User: The target is a bacterial DUF4911 domain-containing protein, and the binder is a nanobody, numbered sequentially along its chain.

Target sequence: MKFLTTFKISKGFDGWLQLIDDLQPYMDKYGYKMLFASTNDDETVVYDLGEANDPDMAMKMLSEPDVINMRKEAGVDLESQEVLSTISKHKIW

Starting nanobody: DVQLVESGGGLVQPGGSLRLSCAASGFISSIKEMGWFRQAPGKEREFIGAIMWSFDLIYYAVSEKGRFTISRDNSKNTLYLQMNSLRPEDTAVYYCAAARRMVLSSSPSAYDYWGQGTLVTVSS

Predicted complex (target, then binder):
Amino acid sequence: MKFLTTFKISKGFDGWLQLIDDLQPYMDKYGYKMLFASTNDDETVVYDLGEANDPDMAMKMLSEPDVINMRKEAGVDLESQEVLSTISKHKIW
Amino acid sequence: DVQLVESGGGLVQPGGSLRLSCAASGFISSIKEMGWFRQAPGKEREFIGAIMWSFDLIYYAVSEKGRFTISRDNSKNTLYLQMNSLRPEDTAVYYCAAARRMVLSSSPSAYDYWGQGTLVTVSS
């Protein structure tokens, strides 16, 4: 199942990309995969497309204390997170 | 403005079942996600599960382990919580909550509207 998600960041996109690399063990554990990520001109908002095997496991990953801390320290505003849509199909050219 | 009213709470014996209802009224077209929380005496509000309203996508706290089921009716105005195999530790005030965003979150702060709660007591 794929989710198009948005949230605010305060430490820029490169810092957020490092967070995603650091989260890889957790994403593997919970069956989550980042398919696409992008940011706006001033790098204060992320739009990402992620794929989760199970929404229960995705929520469990985001609720892990270590993941919460890592996201906060990387500048993610956790309360700004929003699922914009579930996604059935995607393509990148 | 949105109002949420829970009902269906009461006293039940261990091993019993109970179905809670949450009726939504007011500006319900603004609601994107609805969920259930509970608060036992002396504890913080605990997430049970939620539904992303537009997609009929339901997710649960892992601790519930299939004893609880969230559903809604065809009118899209009422959320249900079916609770089975109830235990004394399930004794709590149960709250319905709604959000103007699809949040995929267990945090109470992600939810904009709250009901007044319905008491469930499980006692032998």

Advisor: Every structure and effect on binding described here is computed, not measured.

User: The first candidate pairs Y59->H in CDR2 with S106->N in CDR3. Y59 rests on target P55 and M59, while S106 grazes target M59 and S63. How does it rank against the starting design, our template?

Advisor: Level with it in predicted binding, so the template stays. H59 keeps target M59 but loses P55, while N106 meets M59 and hydrogen-bonds to S63. Binder V62 and L104 also gain contacts. The substitutions may offset each other, or each may matter little.

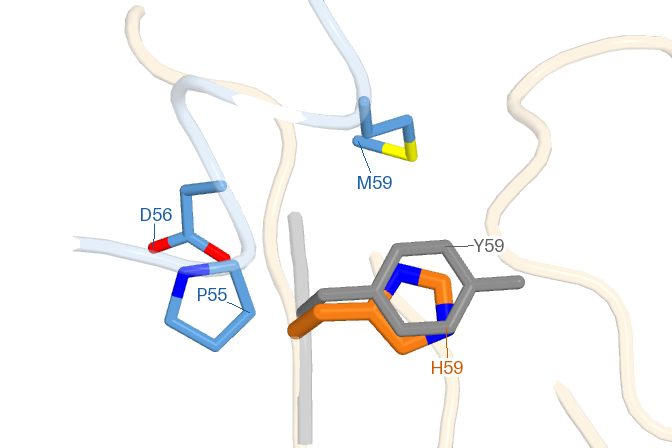
Y59->H, with the old side chain in gray, the new one in orange, and target P55, D56 and M59 in blue. Throughout, dashed lines are the polar contacts of just the one model drawn; the description keeps to bonds found in a majority of the models.

User: R101 in CDR3 hydrogen-bonds to the target backbone at E79 and Q81 and lies against E82. Does R101->Y affect binding?

Advisor: It seems to: predicted binding weakens sharply. The variant cannot be placed reliably, but a rigid ring probably cannot reproduce the hydrogen bonds of a long, flexible, positive side chain.

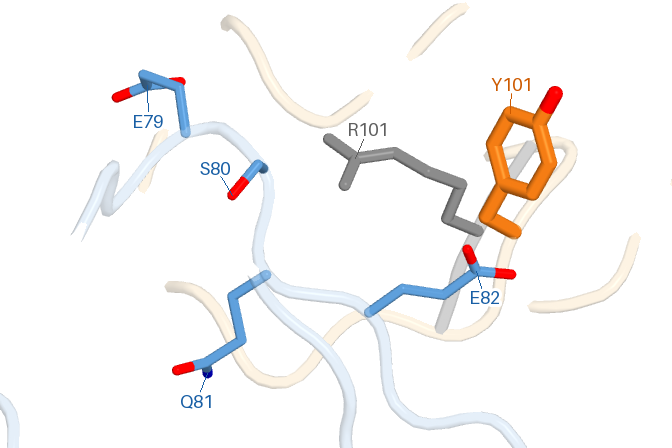
R101->Y beside target E79, S80, Q81 and E82.

User: L57 in CDR2 sits against target M1 and F3. Does L57->K retain, exceed or fall short of the template's binding?

Advisor: It is predicted to fall short. Its modelled position is uncertain, though a charged side chain plausibly suits these nonpolar neighbors poorly.

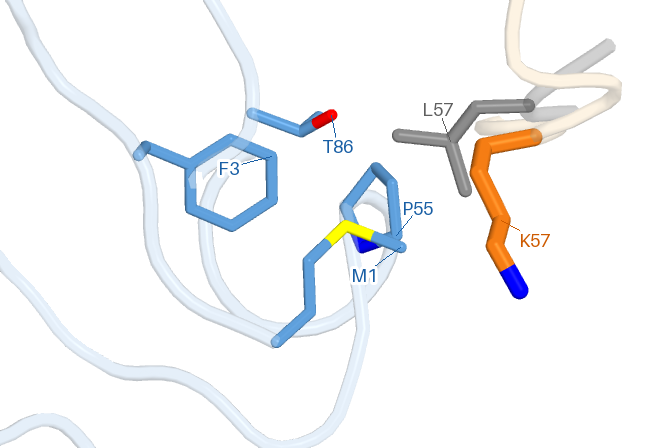
L57->K with target M1, F3, P55 and T86.

User: Y59->R replaces the binder tyrosine lying on target P55 and M59. Label it gain, loss or neutral.

Advisor: Neutral, by prediction, and it is not kept. R59 touches both residues, suggesting that its long stem can stand in for the ring. Elsewhere, binder K65 gains a salt bridge to target D54 and binder L104 reaches target F3, while binder S109 loses its hydrogen bond to target E79.

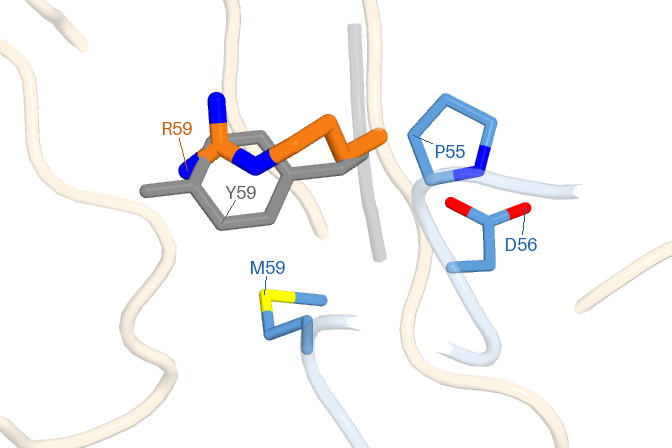
Y59->R near target P55, D56 and M59.

User: L104 in CDR3 only brushes target P55, M59, L62, Q81 and V83. How would L104->F change engagement?

Advisor: It greatly strengthens predicted engagement, and this candidate becomes the template. F104 settles against the target's helical residues P55, A58, M59 and L62, and both it and binder V103 form backbone hydrogen bonds to target Q81. Binder V62 and K65 gain contacts with target D56 and D54, although binder F47 leaves target M59 and binder Y59 leaves target P55. The larger ring likely fills a hydrophobic hollow that leucine occupies loosely.

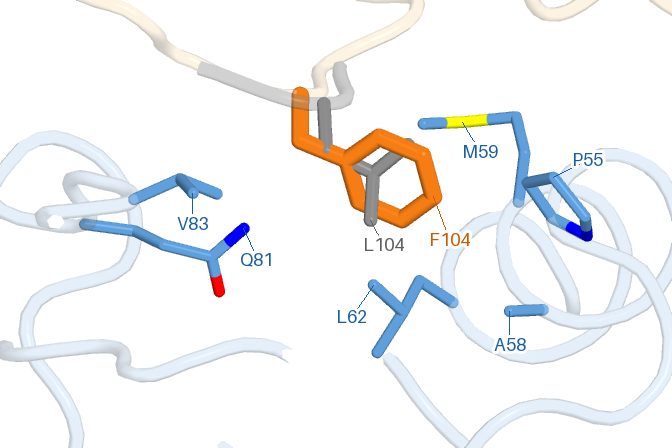
L104->F among target P55, A58, M59, L62, Q81 and V83.

User: Binder R101 bonds to the backbone of target E79 and Q81 and touches E82. Does R101->K leave the target bound more firmly?

Advisor: No, about as firmly in the prediction, so arginine stays. K101 keeps the bond to target E79 and the contact with E82, losing the Q81 bond. Given the tyrosine result, length and positive charge appear to be what this acidic stretch needs.

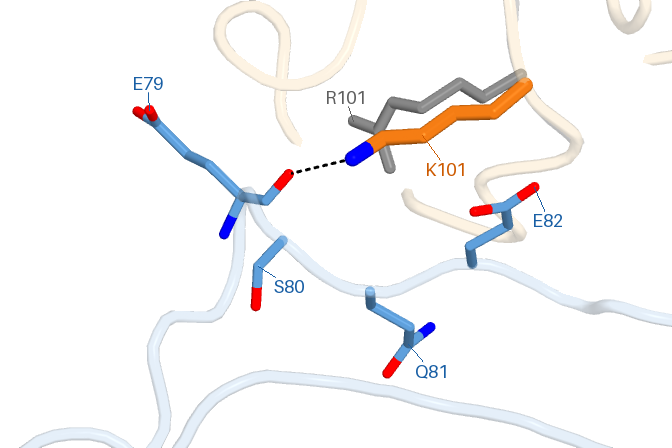
R101->K beside target E79, S80, Q81 and E82.

User: Next come F55->I and F104->M together. F55 in CDR2 lies on target S85 and T86, and F104 contacts target P55, A58, M59, L62 and Q81. Where does this candidate rank?

Advisor: Far below the template in predicted binding. I55 keeps only target T86. M104 touches target F3, P55 and M59 but gives up A58 and L62, and both CDR3 backbone bonds to Q81 disappear. Losing the ring at 104 is a plausible cause, but this pair does not separate the substitutions.

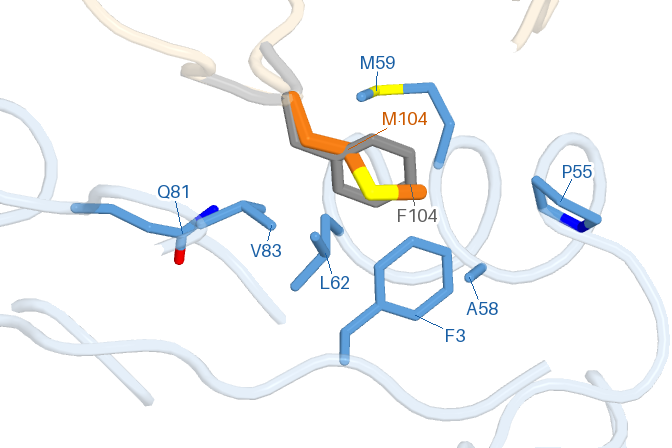
F104->M among target F3, P55, A58, M59, L62, Q81 and V83.

User: M102 in CDR3 rests on target V83 and pairs with its backbone, while binder F104 sits against the helix. Tell me whether M102->Y with F104->N affects binding.

Advisor: It seems to: modelled binding is much weaker, and no dependable arrangement emerges. Asparagine is probably too small and polar for the hollow, and tyrosine might disturb the backbone pairing, but neither can be blamed alone.

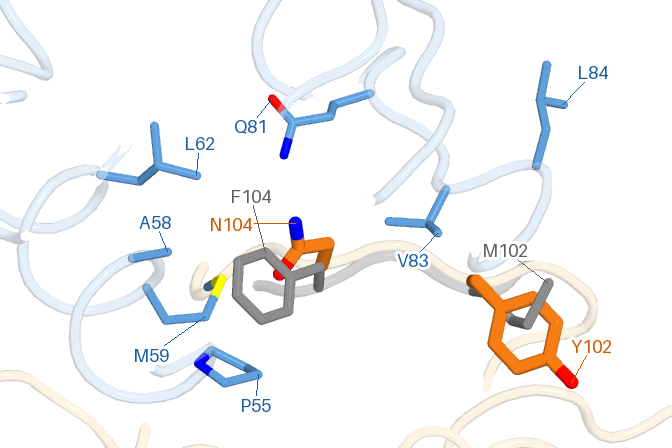
M102->Y and F104->N with target P55, A58, M59, L62, Q81, V83 and L84.

User: S105 in CDR3 hardly reaches target M59. Does S105->G match, exceed or fall short of the template?

Advisor: Its computed binding falls short. G105 still only skims target M59, and binder V62 loses target D56. The contacts explain little here; glycine may make the loop too flexible.

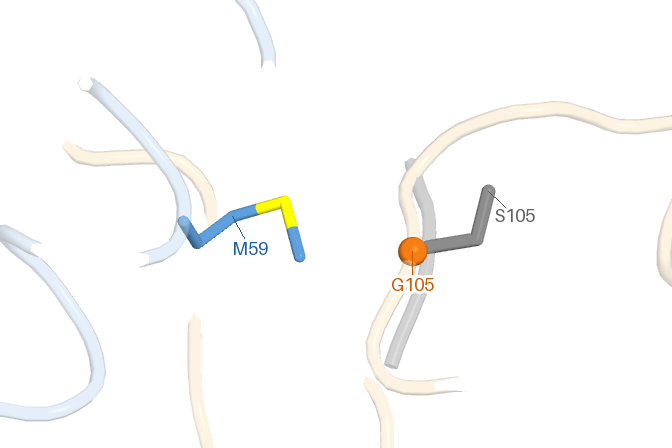
S105->G near target M59.

User: M52 in CDR2 leans on target V83. Is M52->N a gain, a loss or neutral?

Advisor: A large predicted loss. N52 makes no lasting contact, and binder F55 comes away from target S85 and T86. A shorter, polar side chain likely fails to cover the valine and hold CDR2 against that strand.

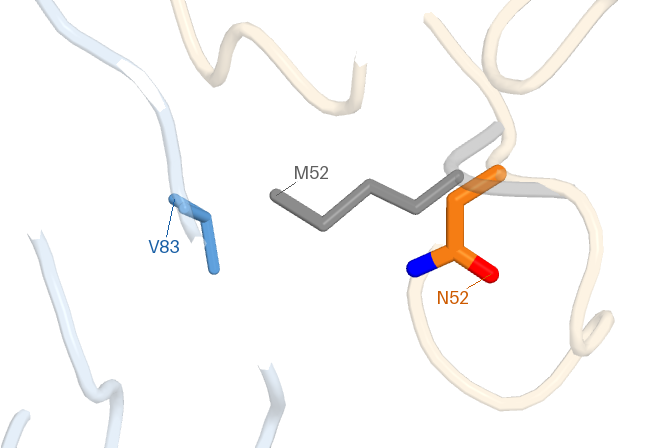
M52->N beside target V83.

User: S109 in CDR3 hydrogen-bonds to target E79. What would S109->H do to engagement?

Advisor: It leaves predicted engagement about the same, and serine stays. H109 lies against target E79 without the hydrogen bond, so that bond appears replaceable.

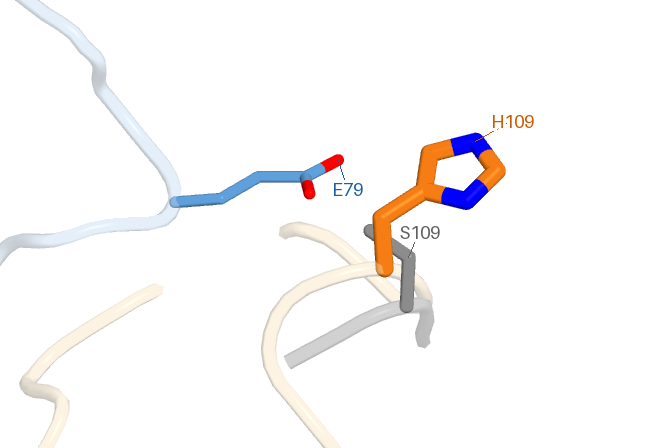
S109->H beside target E79.

User: Binder F55 covers target S85 and T86. Is the target held more firmly with F55->V?

Advisor: Yes, more firmly by prediction, making this the template. V55 touches only target T86, so added contact does not explain the gain. A compact side chain may sit more easily beside these small polar residues. The result also hints that F104->M is the costlier partner in the earlier pair with F55->I.

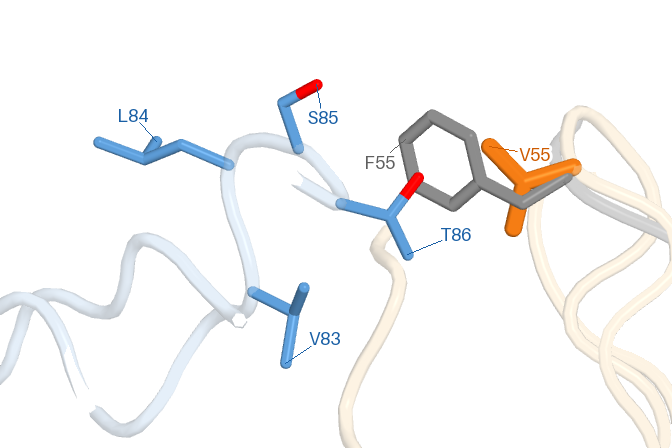
F55->V with target V83, L84, S85 and T86.

User: S107 in CDR3 has no consistent contact with the target. How should S107->L be ranked?

Advisor: Above the template in predicted binding, and it is carried forward. L107 reaches target L78, probably adding hydrophobic contact where serine is too short and polar to offer any.

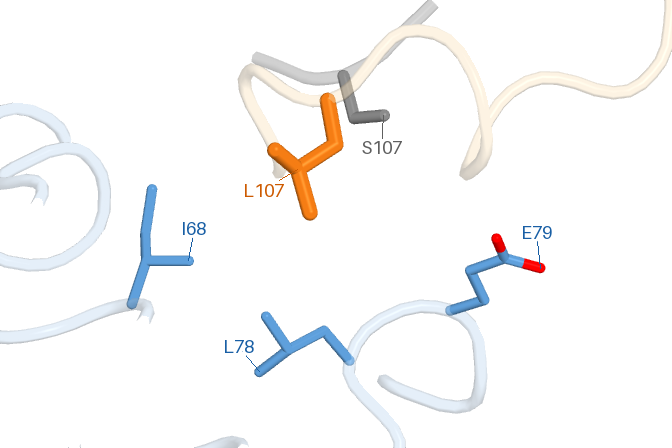
S107->L near target I68, L78 and E79.

User: In CDR3, V103 makes a backbone hydrogen bond to target Q81, and S106 now hydrogen-bonds to target S63. Do V103->L and S106->P together affect binding?

Advisor: They seem to: predicted binding improves, and both join the template. L103 keeps the backbone bond, while P106 trades its hydrogen bond for close contact with target M59 and S63. Binder F104 gains target F3, and binder V55 loses target T86. Proline may stiffen the loop in a useful shape, though the credit belongs to the pair.

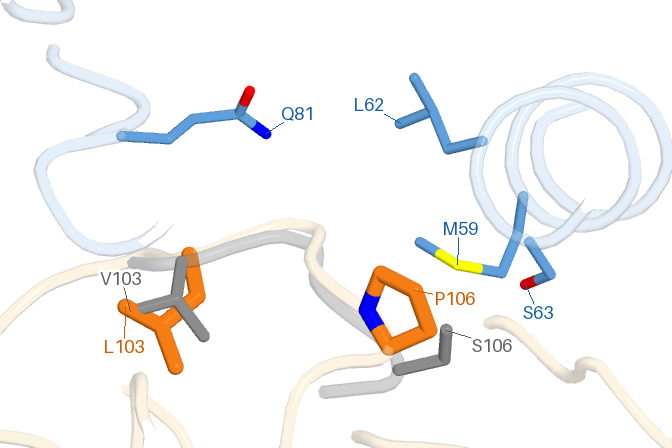
V103->L and S106->P with target M59, L62, S63 and Q81.

User: Binder F104 now touches target F3, P55, A58, M59 and L62, with a backbone bond to Q81. Does F104->I retain, exceed or fall short of the template's binding?

Advisor: It is predicted to fall far short. I104 keeps the backbone bond and touches target F3 and V83, but loses the helix contacts. Being hydrophobic is apparently not enough: as with leucine, the side chain likely lacks the ring's reach and breadth.

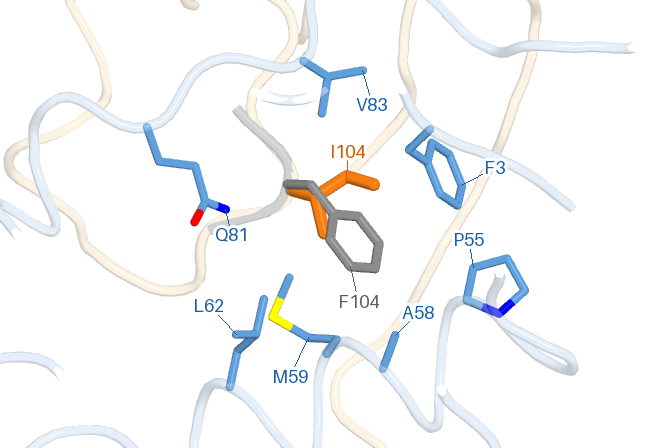
F104->I among target F3, P55, A58, M59, L62, Q81 and V83.

User: Binder L57 rests against target M1 and F3. Label L57->W as gain, loss or neutral.

Advisor: A predicted loss, so leucine stays. W57 keeps both contacts and adds target P55, so the contacts alone do not account for it. The bulky ring may fit awkwardly; together with the lysine result, this suggests a preference for a medium-sized nonpolar side chain.

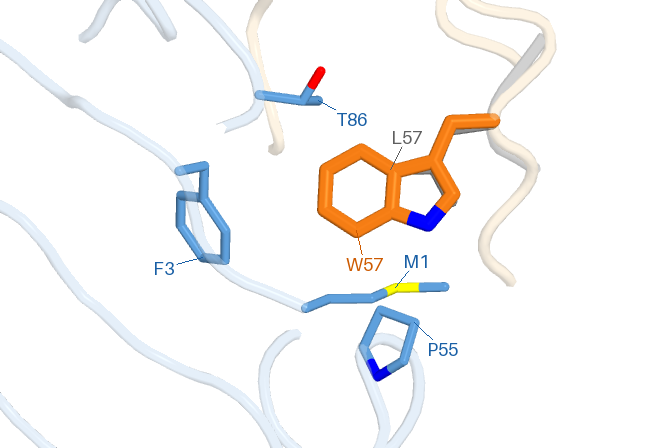
L57->W with target M1, F3, P55 and T86.

User: Which design ranks best overall, and what does this target want from a binder?

Advisor: The best carries F55->V, V103->L, L104->F, S106->P and S107->L. Its predicted binding is far better than the starting nanobody's, and its interface is modelled with confidence.

Final sequence: DVQLVESGGGLVQPGGSLRLSCAASGFISSIKEMGWFRQAPGKEREFIGAIMWSVDLIYYAVSEKGRFTISRDNSKNTLYLQMNSLRPEDTAVYYCAAARRMLFSPLPSAYDYWGQGTLVTVSS

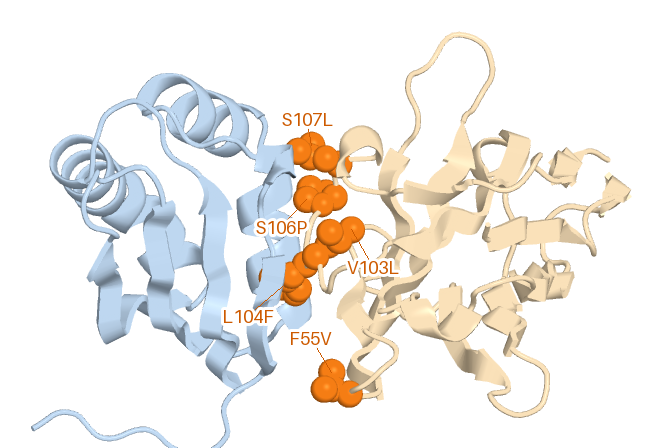
The whole final complex, with the target in pale blue, the binder in pale orange and the side chains that differ from the start as orange spheres.

The predictions favor a CDR3 anchored by phenylalanine at 104, between target F3 and the helical residues P55, A58, M59 and L62. Binder positions 102 to 104 make backbone hydrogen bonds to target Q81 and V83, and position 101 suits a long, positive side chain, arginine or lysine, beside target E79 and E82. Leucine at 107 extends the hydrophobic contact to target L78, and binder L103 and P106 are favored as a pair.

In CDR2, the predictions favor methionine at 52 against target F3 and V83, leucine at 57 against target M1 and F3, and valine over phenylalanine at 55. Binder positions 59 and 109 tolerate the alternatives tried. The predictions argue against giving up the ring at 104, and against tyrosine at 101, glycine at 105, asparagine at 52, and lysine or tryptophan at 57.